The surface covered by the binder was largely helical, with a few loop residues, and mixed small and aliphatic side chains with amides and charged groups. It belonged to a methyl-accepting chemotaxis protein from Rhodococcus.

Target sequence: MRGGVEGDFGRAAQQIGSAAVSAQLSLQVFADGRNTTAATDTALSDMLEEVDQAVSATADREVDTPDQGTLRAEVLQAANTVTGQIIRGRDIVAGVGEQTELTAVAAELGRTGTELLDLGDRLEAAG

The binder was an antibody Fv made of heavy-chain (HC) and light-chain (LC) variable domains, each numbered sequentially as shown. Binder residues carry the prefix HC or LC, and residues without one belong to the target.

Starting sequence: VH: QVQLVQSGAEVKKPGASVKVSCKAFGYTSTKYFMHWVRQAPGQGLEWVGWIFIKDGFANYAQKFQGRVTMTRDTSISTAYMELSRLRSDDTAVYYCARNTPLIFAMDIWGQGTMVTVSS VL: DIQMTQSPSSVSASVGDRVTIACRASESITSLLNWYQQRPGKAPQLLIYAASSLQSGVPSRFSGSGSGTDFTLTINSLQPEDFATYYCQQSSSLPYTFGGGTKLEIK

Predicted complex (target, then binder):
């Protein structure tokens, strides 16, 4: 496990990516009729809490170089992307917005989540 | 209550610099980015950049690179934007705005500071 | 930079009308679109974030929809306080960019 600023940002990226992939799965299970609206809403809200924890840790992490500051901004921007996707999915599950978008939102979560998991792995390894 | 209070209006000549302040109340500013957005008279909104309050690292829109500096003083919960080598087309209202914790939406805005650049 | 195009640039409407404002991004921004209301002489105020989520305290007559590149803001049953300029803004990539605005005027 890499220590330091890049390692901390790698762990945050992995946490956000894991939340995104878990949210993708929750939406897929709901779309298949295999979970309730209430249970899916709870799962998605839990994933938002996981993202919030990673955001707080990333925002609170002091940086020593401009490159580290840029990396922090990139991780926070990716968190913003995942948050928007989860909120959209949760709205659709609750009957707000277009049901036809649910599969697309799940796919976006999967792509974004995988990219973040890959980023986290690289940041953890680069030390 | 959460609010942002900006410094008063400024009149400057071309070539001068201006420094606008933005004081935060009712929240822990070191956990947030502060955005700066400007609006020329009768025109739309233009993002200038942001600063992370805790450590002072900033990103600027390319248009302002080399002319804008964003700073802060965490002891008084105040952010600053300084724009140098002013031109008449820098005449605008300059807003500070706080981001939301999870996404980069600007949920709290200062009242705006009018900067007029005229000869 | 991601360009945001709003239409129409202005609209005249009466109290009680339904109004729809469009915003188009030059590339996909997923659902990372925010809407702001600016009353004359005032700072902008956040209405909607992440395309469709209502900011706390915003009346339910406001709604947002869309993803990818095409987004809309809808105001149902206009009230006198809704006459303002509306801006969309993408938060997908730096620099953040705003649409040109839509001025909503009383007929």

All structures were predicted, and each outcome came from comparing the computed scores of modelled interfaces, not from measurement. Every candidate carried one swap and was compared with the parent sequence, meaning the best design up to that point. The starting Fv could not be placed reliably on the target.

## Candidate 1: LC L32F

The LC L32F swap in CDR-L1 scored below the parent sequence and was dropped. It replaced a branched aliphatic side chain with a larger aromatic one. Neither design had a dependable position on the target, so contacts could not explain the decline.

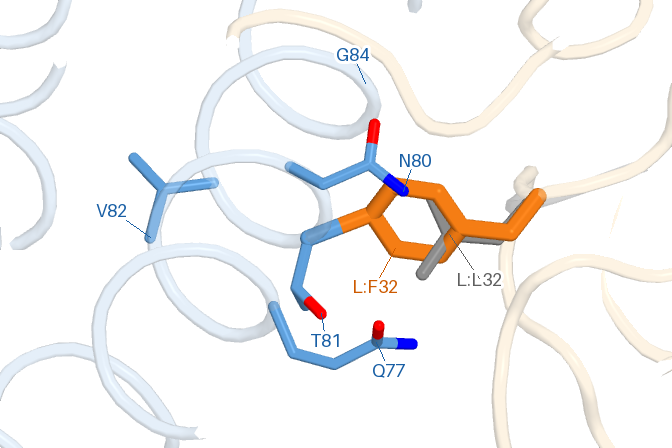
LC L32F, with the old side chain in gray, the new one in orange, and target residues including Gln77, Asn80 and Thr81 in blue. Throughout, dashed lines are the polar contacts of just the one model drawn; only those that persist from model to model count as bonds in the text.

## Candidate 2: HC F104S

Predicted binding was weaker with HC F104S, in CDR-H3, and the parent sequence was retained. A large hydrophobic ring gave way to a small polar group, but the placement of the Fv remained too uncertain to identify any lost contact.

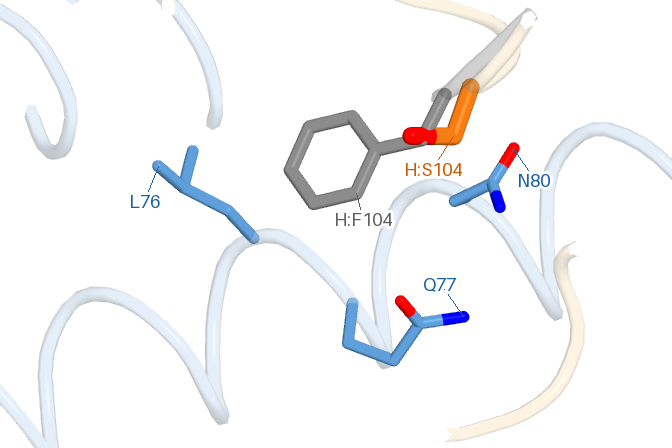
HC F104S beside target Leu76, Gln77 and Asn80.

## Candidate 3: HC F104L

HC F104L also scored below the parent sequence and was not kept. The binding mode was again unresolved. Because leucine preserved the nonpolar character of the position, the result suggested that hydrophobicity alone could not stand in for the ring.

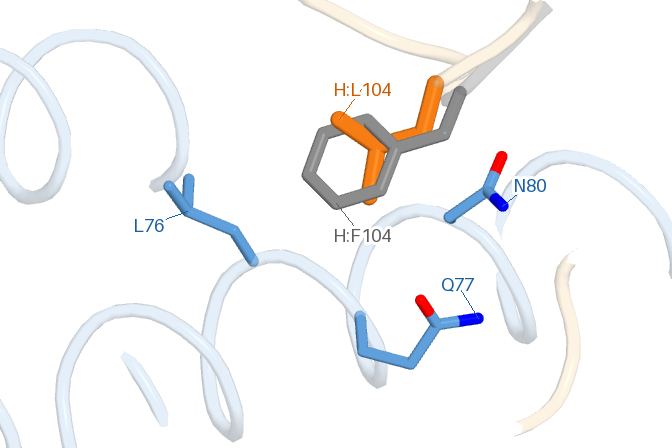
HC F104L with target Leu76, Gln77 and Asn80.

## Candidate 4: LC L32Y

With LC L32Y, predicted binding was weaker, and leucine stayed. No trustworthy contacts were available for either design. Both aromatic replacements had now fallen short, which may reflect a preference for a smaller or more flexible side chain at this CDR-L1 position.

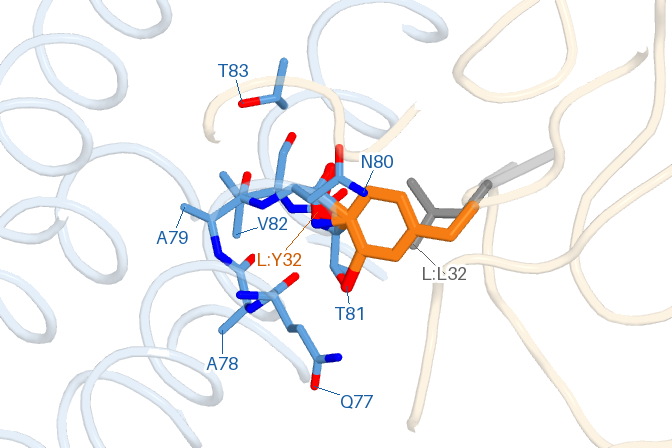
LC L32Y and the target stretch from Gln77 to Thr83.

## Candidate 5: HC F57I

HC F57I, in CDR-H2, scored far above the parent sequence and was carried forward. For the first time the Fv took up a well-defined position, in which HC Ile57 rested against Pro66 and Gly69 near the start of a target helix. Proline offers a nonpolar ring and glycine leaves the backbone exposed, so a compact branched side chain plausibly fitted this patch better than a phenyl group. The parent's uncertain placement left it unclear whether the phenylalanine had actually clashed.

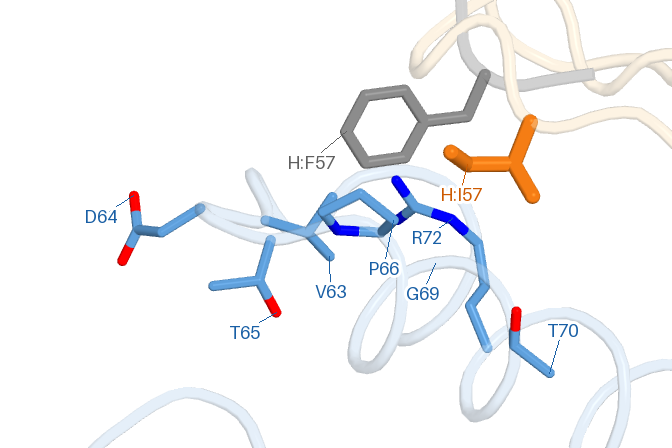
HC F57I among target residues including Pro66, Gly69, Thr70 and Arg72.

## Candidate 6: LC S91D

Adding LC S91D in CDR-L3 made predicted binding stronger, and the design with both swaps became the parent sequence. LC Ser91 had hydrogen-bonded to Asn80 through its backbone. LC Asp91 kept that bond, added a backbone bond to Gln77 and engaged Asn80 with its side chain, a carboxylate being a good acceptor for an amide NH.

Elsewhere, HC Pro101 settled against Val55 and Ala59, and LC Ser31 bonded to the backbone of Gly84. HC Lys31 lost its salt bridge to Asp60, and HC Ile103 its contact with Thr83. The gain probably reflected this wider adjustment as well as the local bonds.

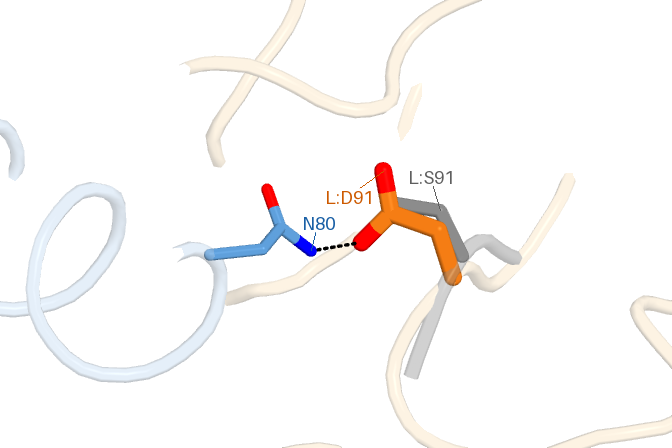
LC S91D next to target Asn80.

## Candidate 7: HC D55M

Predicted binding became far weaker with HC D55M in CDR-H2, and the swap was discarded. HC Asp55 had formed a salt bridge with Arg72, which uncharged methionine could not reproduce, and the variant no longer docked in a reliable way. The charge pair therefore appeared to help orient the Fv.

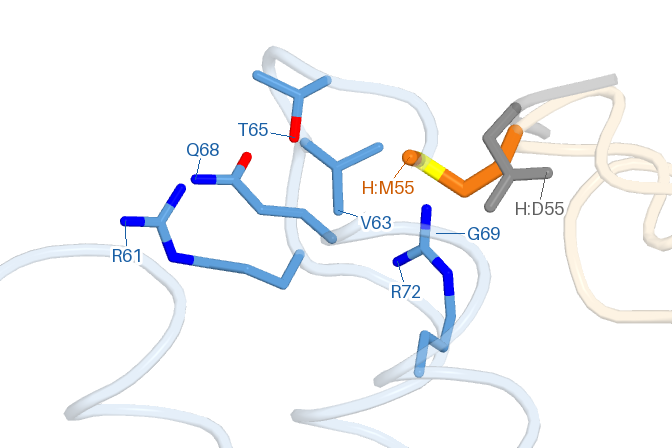
HC D55M laid onto the pose of the parent sequence, with target residues including Arg61, Gln68 and Arg72.

## Candidate 8: HC F104I

The candidate carrying HC F104I scored far below the parent sequence and was set aside. HC Phe104 had lain across Leu76, Gln77 and Asn80, with a backbone hydrogen bond to Asn80. Isoleucine preserved all of this except the Leu76 contact, while the bond from LC Ser31 to Gly84 also disappeared. The shorter, branched side chain seemed unable to span the helix face as the flat ring had.

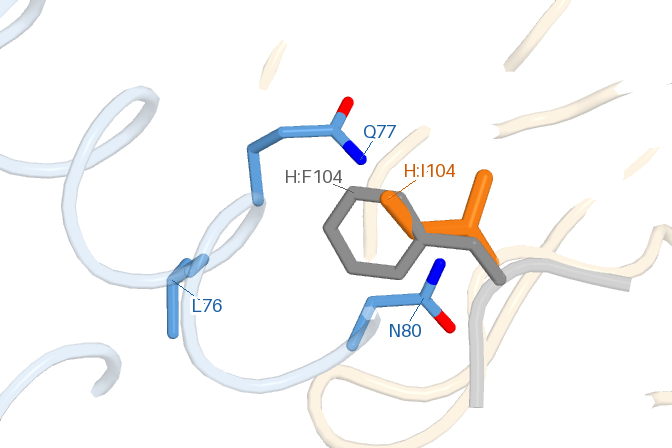
HC F104I alongside target Leu76, Gln77 and Asn80.

## Candidate 9: LC Y96F

LC Y96F, in CDR-L3, left predicted binding essentially unchanged and was not adopted. LC Tyr96 had touched Gln77 and hydrogen-bonded to it, whereas phenylalanine, lacking the hydroxyl, made no persistent target contact. The backbone bond from LC Asp91 to Gln77 and the contact of HC Pro101 with Val55 were lost too. HC Trp50 and LC Leu94 came against Gln77, however, which may have offset these losses.

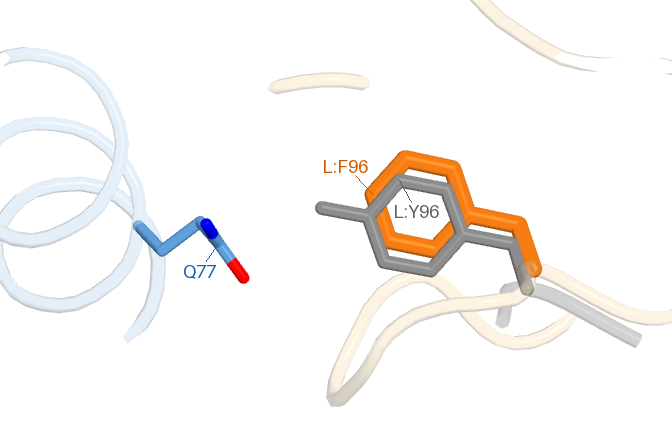
LC Y96F near target Gln77.

## Candidate 10: LC L94G

The CDR-L3 swap LC L94G scored about level with the parent sequence, which was kept. The leucine had no consistent contact with the target, and glycine only grazed Gln77. LC Ser92 gained a backbone hydrogen bond to Gln77, while HC Ile57 lost touch with Gly69. The leucine side chain apparently contributed little to the interface.

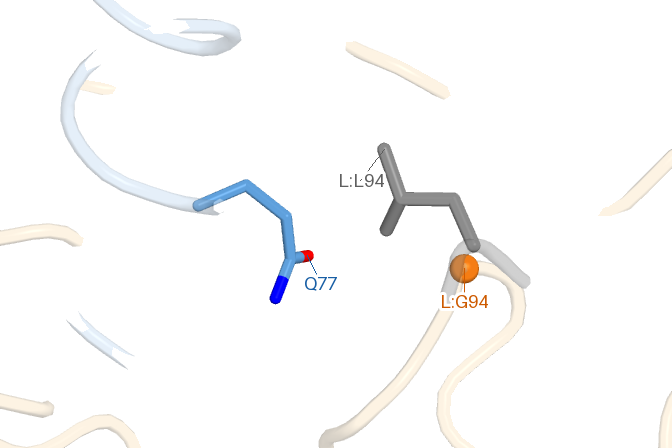
LC L94G shown with target Gln77.

## Candidate 11: HC F104T

HC F104T gave far weaker predicted binding and was rejected. Threonine touched only Asn80, giving up Leu76, Gln77 and the backbone hydrogen bond. LC Asp91 also lost its side-chain bond to Asn80, and HC Pro101 parted from Ala59. A new contact between HC Phe52 and Leu76 did not make up the difference. Together with the serine, leucine and isoleucine results, this pointed to a need for the size and flat surface of phenylalanine.

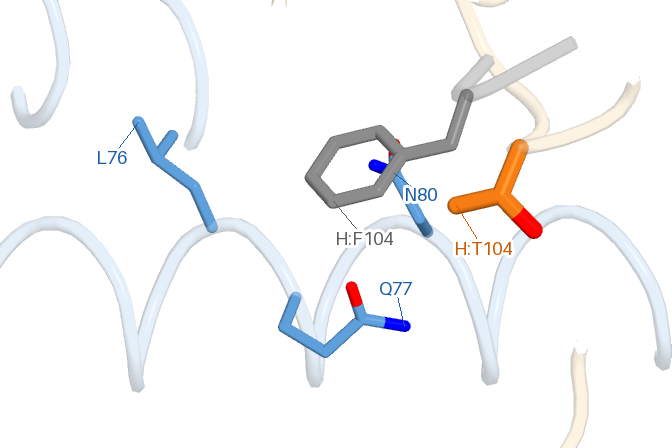
HC F104T facing target Leu76, Gln77 and Asn80.

## Candidate 12: LC S92T

No appreciable change in predicted binding followed LC S92T in CDR-L3, so serine was retained. LC Ser92 had only brushed Gln77, whereas threonine formed a backbone hydrogen bond with it. The bond between LC Ser31 and Gly84 was lost at the same time, and the two changes may have cancelled.

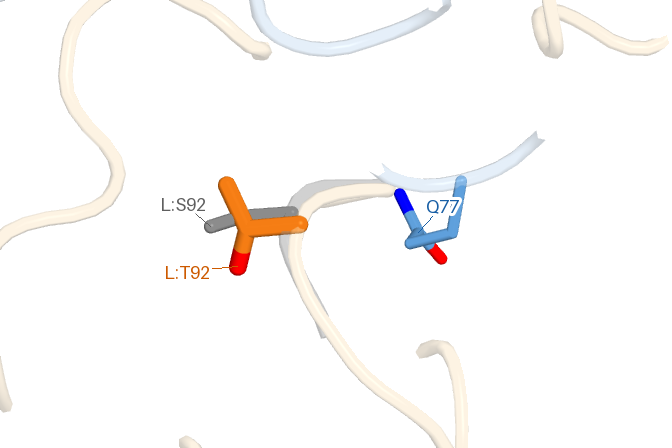
LC S92T beside target Gln77.

## Candidate 13: HC F33R

With HC F33R in CDR-H1, the design scored far below the parent sequence and went no further. HC Phe33 had covered Ala73 and Leu76, a nonpolar patch on successive helical turns, and with arginine there the complex lost its defined arrangement. Burying a charge against these side chains would be costly, which was a likely reason.

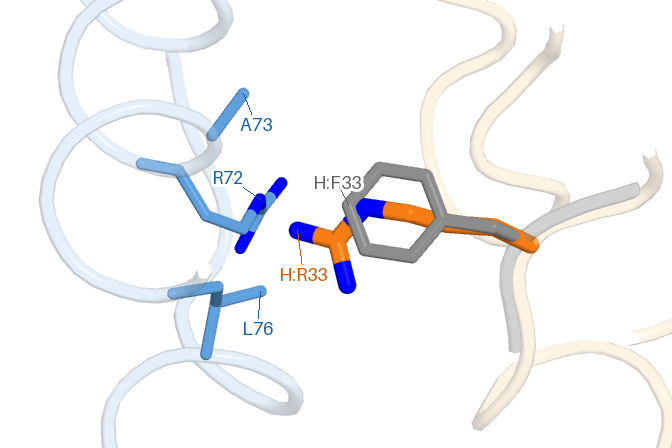
HC F33R laid onto the pose of the parent sequence, with target Arg72, Ala73 and Leu76.

## Candidate 14: HC K31Y

Predicted binding was far weaker for HC K31Y in CDR-H1, and the parent sequence stood. HC Lys31 had made only glancing contact with Asp60, while tyrosine lay against Ala59 and Asp60 and hydrogen-bonded to the latter. In CDR-H2, however, HC Lys54 lost its packing against Asp60 and Glu62, and HC Ile57 left Pro66. The bulky ring may have won its own contacts by displacing the neighbouring loop.

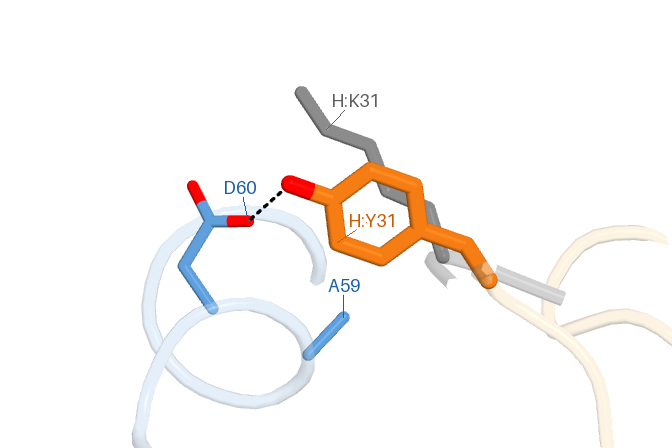
HC K31Y with target Ala59 and Asp60.

## Final design and interface preferences

The best design was candidate 6, combining HC F57I + LC S91D. It scored far above the starting sequence, and its interface was predicted with confidence.

Final sequence: VH: QVQLVQSGAEVKKPGASVKVSCKAFGYTSTKYFMHWVRQAPGQGLEWVGWIFIKDGIANYAQKFQGRVTMTRDTSISTAYMELSRLRSDDTAVYYCARNTPLIFAMDIWGQGTMVTVSS VL: DIQMTQSPSSVSASVGDRVTIACRASESITSLLNWYQQRPGKAPQLLIYAASSLQSGVPSRFSGSGSGTDFTLTINSLQPEDFATYYCQQDSSLPYTFGGGTKLEIK

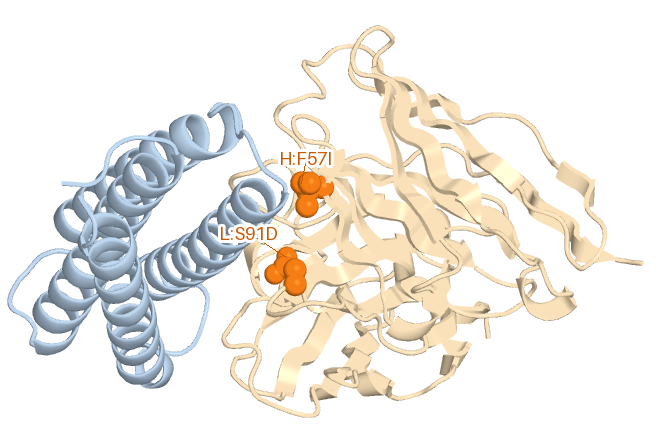
The whole final complex, with the target in pale blue, the binder in pale orange, and the side chains from HC F57I + LC S91D as orange spheres.

Several contacts in this model were never probed by a swap. HC Pro101 and HC Leu102 covered the region around Val55, HC Phe52 met Ala59 and Arg72, and HC Lys54 formed a salt bridge with Glu62. LC Ala50 lay against Ile87, and LC Ser52 and LC Ser53 hydrogen-bonded to target Asp91.

At the tested positions, the predictions favored nonpolar side chains matched in shape to each patch: compact HC Ile57 over Pro66 and Gly69, the rings of HC Phe33 and HC Phe104 around Leu76, and, less certainly, aliphatic LC Leu32 at Thr81. They also favored two carboxylates, HC Asp55 paired with Arg72 and LC Asp91 bonded to Asn80. LC positions 92, 94 and 96 each tolerated the swap tried, without benefit. The predictions argued against shrinking HC Phe104, putting a charge at HC position 33, removing the charge at HC position 55, or adding a ring at HC position 31 at the expense of the CDR-H2 contacts.